Scientist: The target is holo-[acyl-carrier-protein] synthase from Shewanella baltica: MAIVGLGTDIVEIERIQAHVARAGDKLAKRVLTEAELAIYTGHSQPSRYLAKRFAAKEAAAKALGTGIGRGVSFQHIHIGNNEDGAPTIHFTEGALARLQQLKATVGHISIADEKSYAIATVIIESQ

The starting design is a 70-residue minibinder: SEEKKELLRELLKKAGYSDKQIDELVDYFMNNLDDEESRDNLFILAVIYADDDEELAEFLKVFFGDDDDQ

Folding the sequences together gives this model.
């Protein structure tokens, strides 16, 4: 077993809030999967939810070694929760193909936020 | 164009990519500027990582000016 990727990202929540205020759900629709968008739409703090998901997906793309682009998109990455409520990360399409190219089987994610910032860290493991 | 490459390099530095990743992403985006998904990804990155509204406007004008802004 080996760590084959590590990525981190930090996002200023007010920057997300400003774009949501100007353009509505355009950013959310481009970043979030359909399932995440459904949660976002009913969320009590939608801009904070979006900031966490953006930070998570950017961190994941860095961990995959590609960044966003080069076959990996925000829509290929889904952040869910396990039975204990901890965040989980799932890959589809181009992101899954990249995960498989690295001979990796699992991603691990941690997400934190403060008043002004959301941060995420992703580790990709080969098993 | 060199102007597009330089703007993109500056943006990717702000996003926290390494120099090697920046070189690879610049090459990728410059070769895929007509691809809808690649354009969406560029837009998202610019919105989040440009330092201020002036820098964002310059980036969007250069990359999206005659076909997306109007």
């Amino acid at each position: 077993m080996a760590i084959v990727g590590l990525g981190t990202d930090i996002v200023e929540i007010e920057r997300i809030q400003a774009h949501v205020a100007r353009a509505g759900d355009k950013l959310a629709k481009r970043v979030l999967t359909e399932a995440e968008l459904a949660i976002y739409t009913g969320h009590s703090q939608p801009s904070r939810y979006l900031a966490k998901r953006f930070a998570a997906k950017e961190a994941a793309a860095k961990a995959l070694g590609t960044g966003i682009g080069r076959g990996v998109s925000f829509q290929h990455i889904h952040i869910g929760n396990n039975e204990d409520g901890a965040p989980t990360i799932h890959f589809t399409e181009g992101a899954l193909a990249r995960l498989q190219q690295l001979k990796a089987t699992v991603g691990h994610i941690s997400i934190a936020d403060e008043k002004s910032y959301a941060i995420a860290t992703v580790i990709i493991e080969s098993q | 164009s060199e102007e597009k490459k330089e703007l993109l390099r500056e943006l990717l530095k702000k996003a926290g990519y390494s120099d090697k990743q920046i070189d690879e992403l610049v090459d990728y985006f410059m070769n895929n500027l007509d691809d809808e998904e690649s354009r969406d990804n560029l837009f998202i990155l610019a919105v989040i990582y440009a330092d201020d509204d002036e820098e964002l406007a310059e980036f969007l004008k250069v990359f999206f000016g005659d076909d997306d802004d109007q």

How does it sit?

Colleague: Its third helix lies against target Leu27, Val31, Phe54, Ile68 and Phe74. Its second helix covers target Gly69 and Arg70, while binder Tyr17 and Tyr49 hydrogen-bond to target Glu58 and Asp9, respectively. Every structure and binding outcome here is computed rather than measured.

Scientist: Binder Tyr17 also touches target Lys62, Gly67 and Ile68. Binder Ile48 meets target Ile16 and Phe54 and, like Ala50, bonds through its backbone to target Arg15. Should Y17W+I48V+A50L enhance or reduce affinity?

Colleague: It is expected to reduce it sharply. The candidate cannot be placed reliably, so contacts don't explain why.

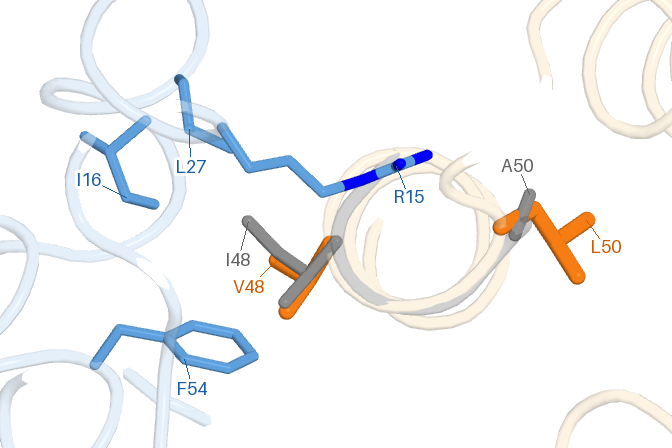
I48V and A50L overlaid on the earlier pose near target Arg15, Ile16 and Phe54, with old side chains gray, new ones orange and target residues blue. In every panel, a dashed line is a polar contact in that particular model; the description keeps to bonds found in a majority of the models.

Scientist: Binder Tyr49 bonds to target Asp9 and rests on Phe54; binder Asp40 and Leu56 graze target Arg30 and His19, respectively. How does D40L+Y49F+L56V affect binding strength?

Colleague: Predicted strength falls steeply, with no dependable pose. Losing the tyrosine hydroxyl may contribute.

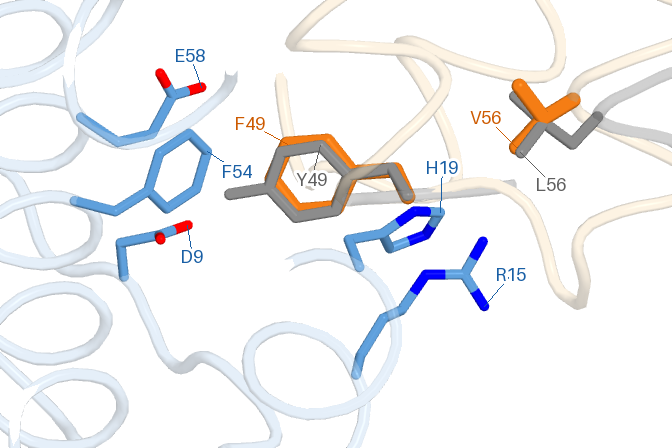
Y49F and L56V overlaid on the earlier pose near target Asp9, His19 and Phe54.

Scientist: Binder Glu37 bonds to target Ser73, Phe43 leans on target Arg30, and Leu45 skims target Glu58 and Ile68. True or false: E37T+F43D+L45N binds less tightly than the reference, our best design so far.

Colleague: True, far less tightly in the prediction. Its placement is uncertain, but making two hydrophobic side chains polar plausibly costs packing.

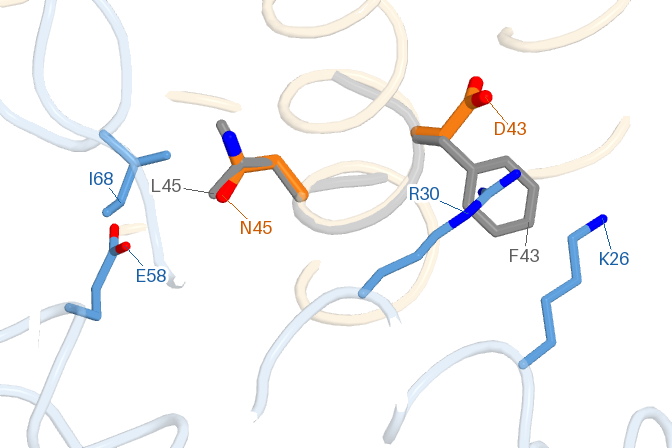
F43D and L45N overlaid on the earlier pose near target Arg30, Glu58 and Ile68.

Scientist: Binder Asn41 touches target Ile68, and Ile44 touches target Leu27, Arg30, Val31, Phe54 and Phe74. Does N41Q+I44A make the binder stickier?

Colleague: No, it is modelled as about equally sticky, so the reference stays. Glutamine adds a bond to target Val72's backbone, while alanine keeps only target Phe74. The effects may be small or may cancel.

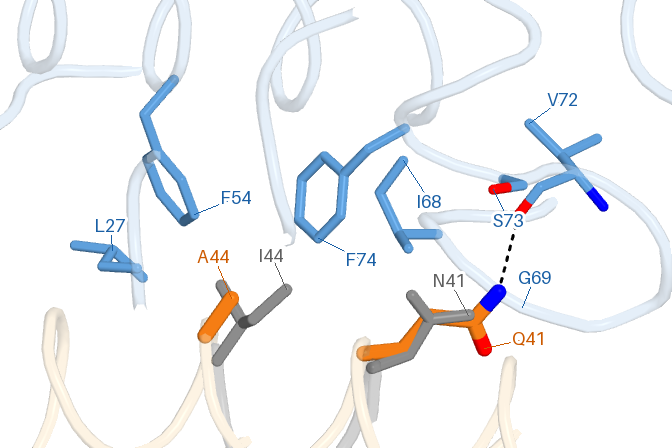
N41Q and I44A beside target Ile68, Val72 and Phe74.

Scientist: Binder Ala15's backbone bonds to target Lys62, with Phe43 and Ile44 placed as before. Is the binder worse after A15G+F43Y+I44A?

Colleague: No, it is predicted to bind far better and becomes the reference. Glycine keeps the backbone bond, and alanine touches target Phe74. Tyrosine hydrogen-bonds to target His19 and lies against Lys26 and Arg30. Binder Asn41 gains a bond to target Phe74's backbone. A new anchor beside a smaller residue may seat the helix better, though no mutation earns the credit alone.

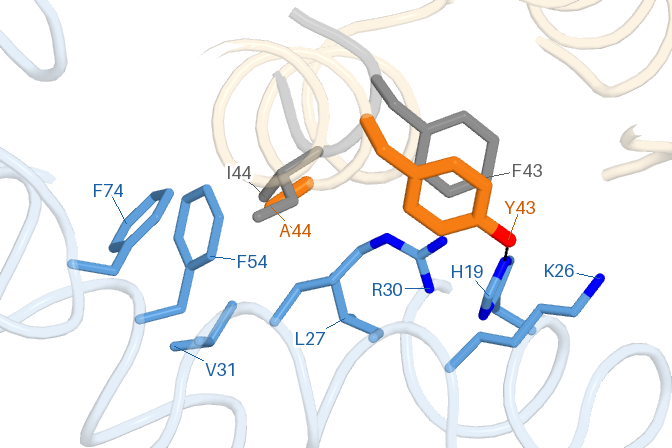
F43Y and I44A beside target His19, Arg30 and Phe74.

Scientist: Binder Gly15 now bonds to target Lys62, Glu37 to target His76, and Tyr49 to target Asp9 and Glu58. Is G15E+E37Y+Y49N expected to enhance or reduce affinity?

Colleague: Expected to reduce it greatly. The new glutamate pairs with target Lys62 but approaches acidic Asp9 and Glu58. The new tyrosine meets target Ser73 and Gln75, while asparagine makes no lasting contact. Repulsion and lost hydrogen bonds probably outweigh the salt bridge.

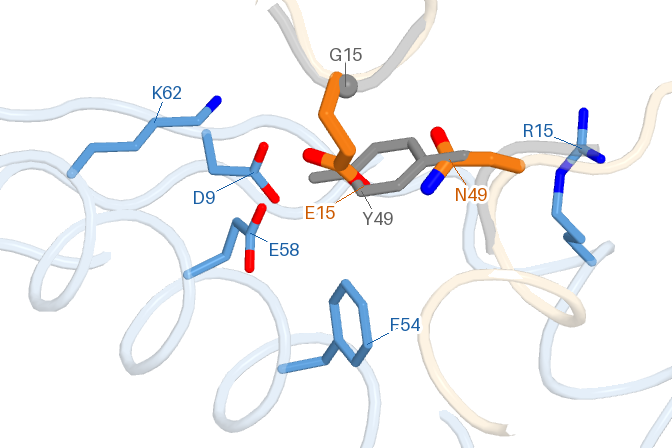
G15E and Y49N beside target Asp9, Glu58 and Lys62.

Scientist: Binder Glu6, in the first helix, has no stable contact, while Tyr43 bonds to target His19. What does E6K+Y43F do to binding strength?

Colleague: Computed strength decreases. Phenylalanine still touches target His19 and Arg30 but cannot make the hydrogen bond. That suggests the hydroxyl matters, although the charge reversal could contribute.

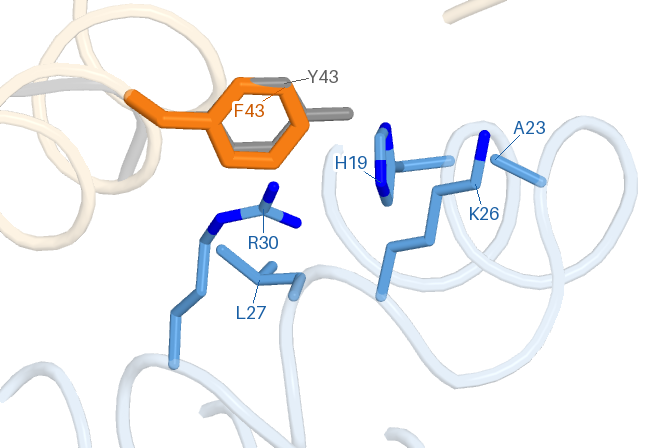
Y43F beside target His19, Lys26 and Arg30.

Scientist: Binder Tyr43 holds target His19, Ala44 touches target Phe74, and Asp51's backbone bonds to target Arg15. True or false: Y43W+A44F+D51S binds less tightly than the reference.

Colleague: True, by a wide predicted margin. Tryptophan and serine only brush those partners, and phenylalanine lies against target Lys26, Leu27 and Arg30 instead. Binder Glu37 also loses its contacts, suggesting that the added bulk displaces the helix.

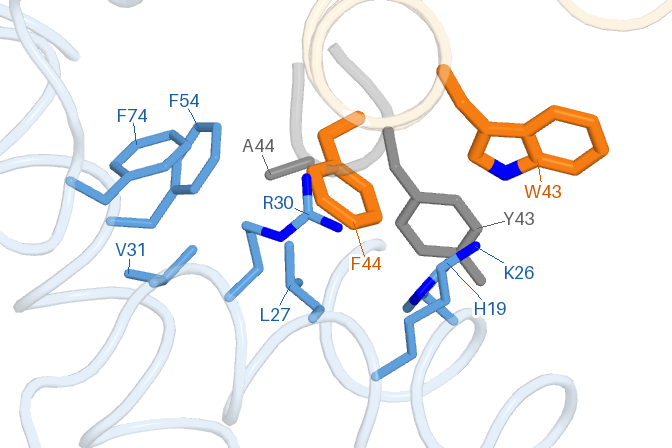
Y43W and A44F beside target His19, Leu27 and Arg30.

Scientist: Binder Tyr28 covers target Gly69 and Arg70; binder Asn41 bonds to target Ser73 and Phe74's backbone. Does Y28F+N41M make it stickier?

Colleague: No, less sticky in the model. Phenylalanine retains the ring's contacts, while methionine touches target Ile68, Gly69 and Ser73 without either hydrogen bond. Losing the amide seems the likelier cause.

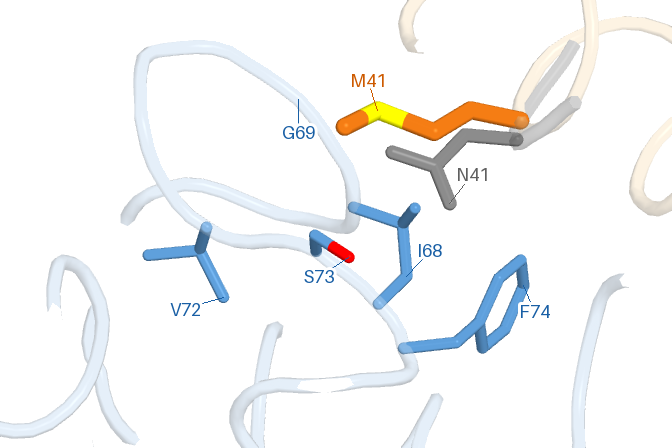
N41M beside target Ile68, Ser73 and Phe74.

Scientist: Binder Leu45 contacts target Ile68 and Phe74. Binder Ile48 contacts target Val11, Ile16 and Phe54, with a backbone bond to Arg15. Is L45M+I48V a worse binder?

Colleague: No, it is predicted to bind better, and both mutations carry forward. The packing partners are unchanged and the backbone bond disappears, so contacts don't explain the gain. Flexible methionine and compact valine may simply fit better.

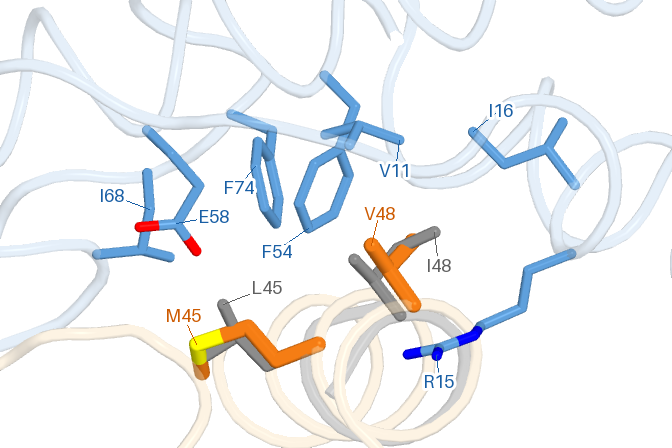
L45M and I48V beside target Val11, Phe54, Ile68 and Phe74.

Scientist: Binder Ala44 rests on target Phe74, while tail residues Asp69 and Gln70 both graze target Lys26. Should A44E+D69T+Q70F raise or lower affinity?

Colleague: It is expected to lower it substantially. The tail stays peripheral, and glutamate meets target Leu27, Arg30, Val31 and Phe74. Burying a charge in mostly hydrophobic surroundings is probably costly.

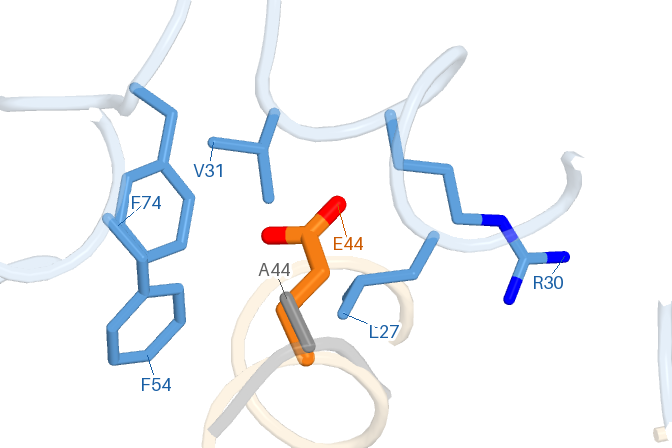
A44E beside target Leu27, Arg30, Val31 and Phe74.

Scientist: Binder Leu25 lies on target Gly69 and Arg70, and Glu37 touches target Ser73 and bonds to His76. What is the impact of L25Y+E37L?

Colleague: Predicted binding strength drops sharply. Both replacements make only glancing contact. Tyrosine may fit poorly against this target loop, and leucine cannot supply glutamate's hydrogen bond.

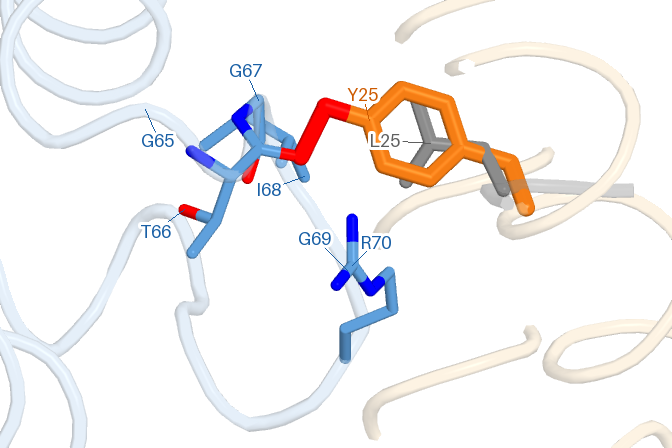
L25Y beside target Gly69 and Arg70.

Scientist: Binder Gln21, in the second helix, skims target Gly65. In a binder loop, Asp51 grazes target Arg15 and Asp52 has no regular partner. True or false: Q21M+D51K+D52S binds less tightly.

Colleague: False; it is predicted to bind more tightly and becomes the reference. Methionine settles against target Gly65 and Thr66, lysine has no lasting contact, and serine brushes target Arg15. Binder Asp53 gains a salt bridge to that arginine, and binder Val48 reaches target Leu27. Either packing or charge pairing could explain the gain.

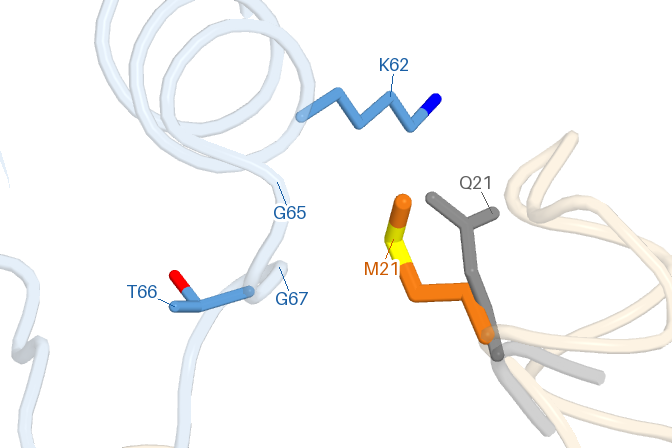
Q21M beside target Gly65 and Thr66.

Scientist: Binder Ala44 and Met45 share target Phe74, the methionine also touches target Ile68, and binder Ser52 brushes target Arg15. Does A44I+M45L+S52D make it stickier?

Colleague: No, it is computed to be much less sticky. Isoleucine regains its broad contacts, but leucine only skims target Phe54 and Glu58, and aspartate stays marginal. Binder Tyr17 and Met21 lose contacts along target Thr66 to Ile68. Bulk at position 44 may pry the rest of the interface loose.

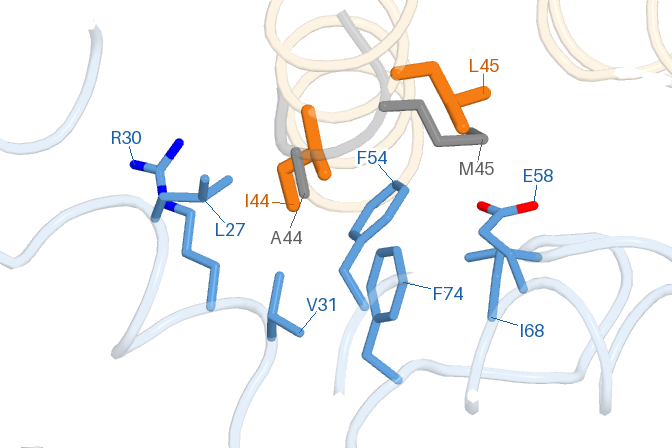
A44I and M45L beside target Leu27, Phe54, Ile68 and Phe74.

Scientist: Binder Phe29, in the second helix, lightly touches target Ile68 and Gly69; binder Arg39 has no stable contact. Is F29Y+R39Q worse than the reference?

Colleague: No, predicted binding is about the same, so neither mutation is kept. Tyrosine bonds to target Ile68's backbone and rests on Gly69, perhaps only repaying the cost of taking its hydroxyl out of water.

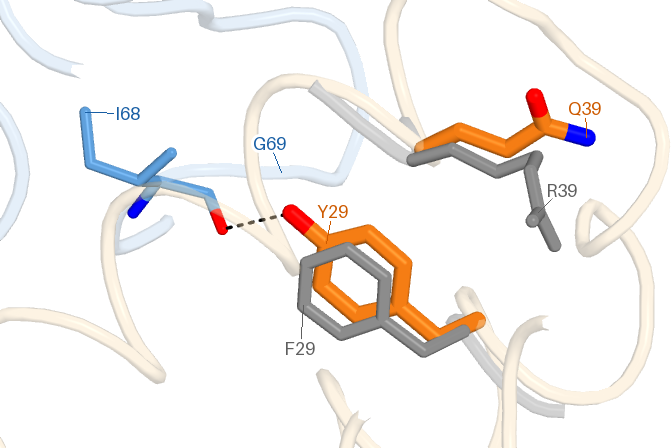
F29Y and R39Q with target Ile68 and Gly69.

Scientist: Binder Phe29 sits as before, and neighbouring Met30 makes no lasting contact. Should F29Y+M30L enhance or reduce affinity?

Colleague: It is expected to do neither, and the reference stands. Tyrosine makes the same contacts, and leucine finds no partner. An extra hydrogen bond need not help.

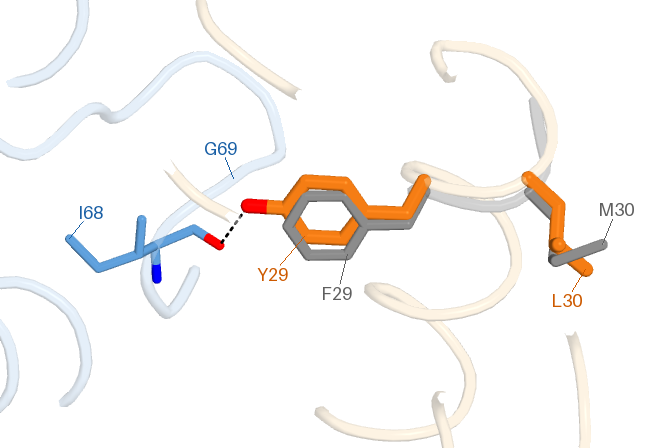
F29Y and M30L with target Ile68 and Gly69.

Scientist: Which design is best overall?

Colleague: The one carrying A15G+Q21M+F43Y+A44's parent mutation I44A, together with L45M+I48V+D51K+D52S, has a confidently modelled interface and is predicted to bind far better than the start: SEEKKELLRELLKKGGYSDKMIDELVDYFMNNLDDEESRDNLYAMAVVYAKSDEELAEFLKVFFGDDDDQ

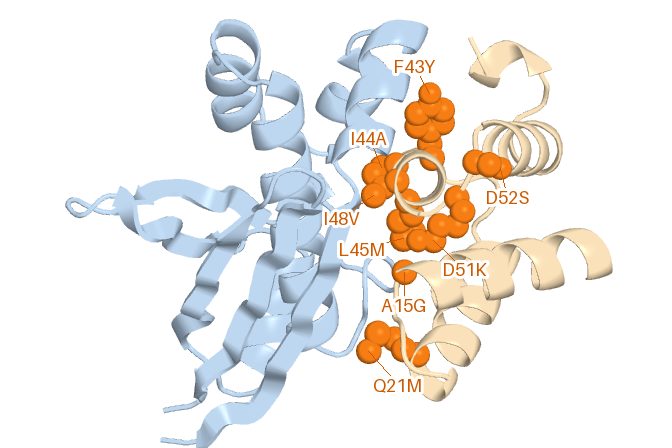
The final complex, with the target pale blue, the binder pale orange and side chains that differ from the start as orange spheres.

Scientist: What does this target want from a binder?

Colleague: The predictions favor a third helix with small Ala44 and hydrophobic Met45 and Val48 against the target patch around Phe54, Ile68 and Phe74. Hydrogen-bonding binder residues frame it: Glu37 for target His76, Asn41 for target Ser73, Tyr43 for target His19, and Tyr49 for target Asp9 and Glu58. Binder Tyr17, Met21, Leu25 and Tyr28 cover the target's glycine-rich loop, while acidic binder Glu24, Asp40 and Asp53 pair with target arginines.

They disfavor bulk or negative charge at binder position 44, an acid near target Asp9 and Glu58, and removing the framing hydrogen bonds. Because the mutations come in groups, each single-position preference remains an inference.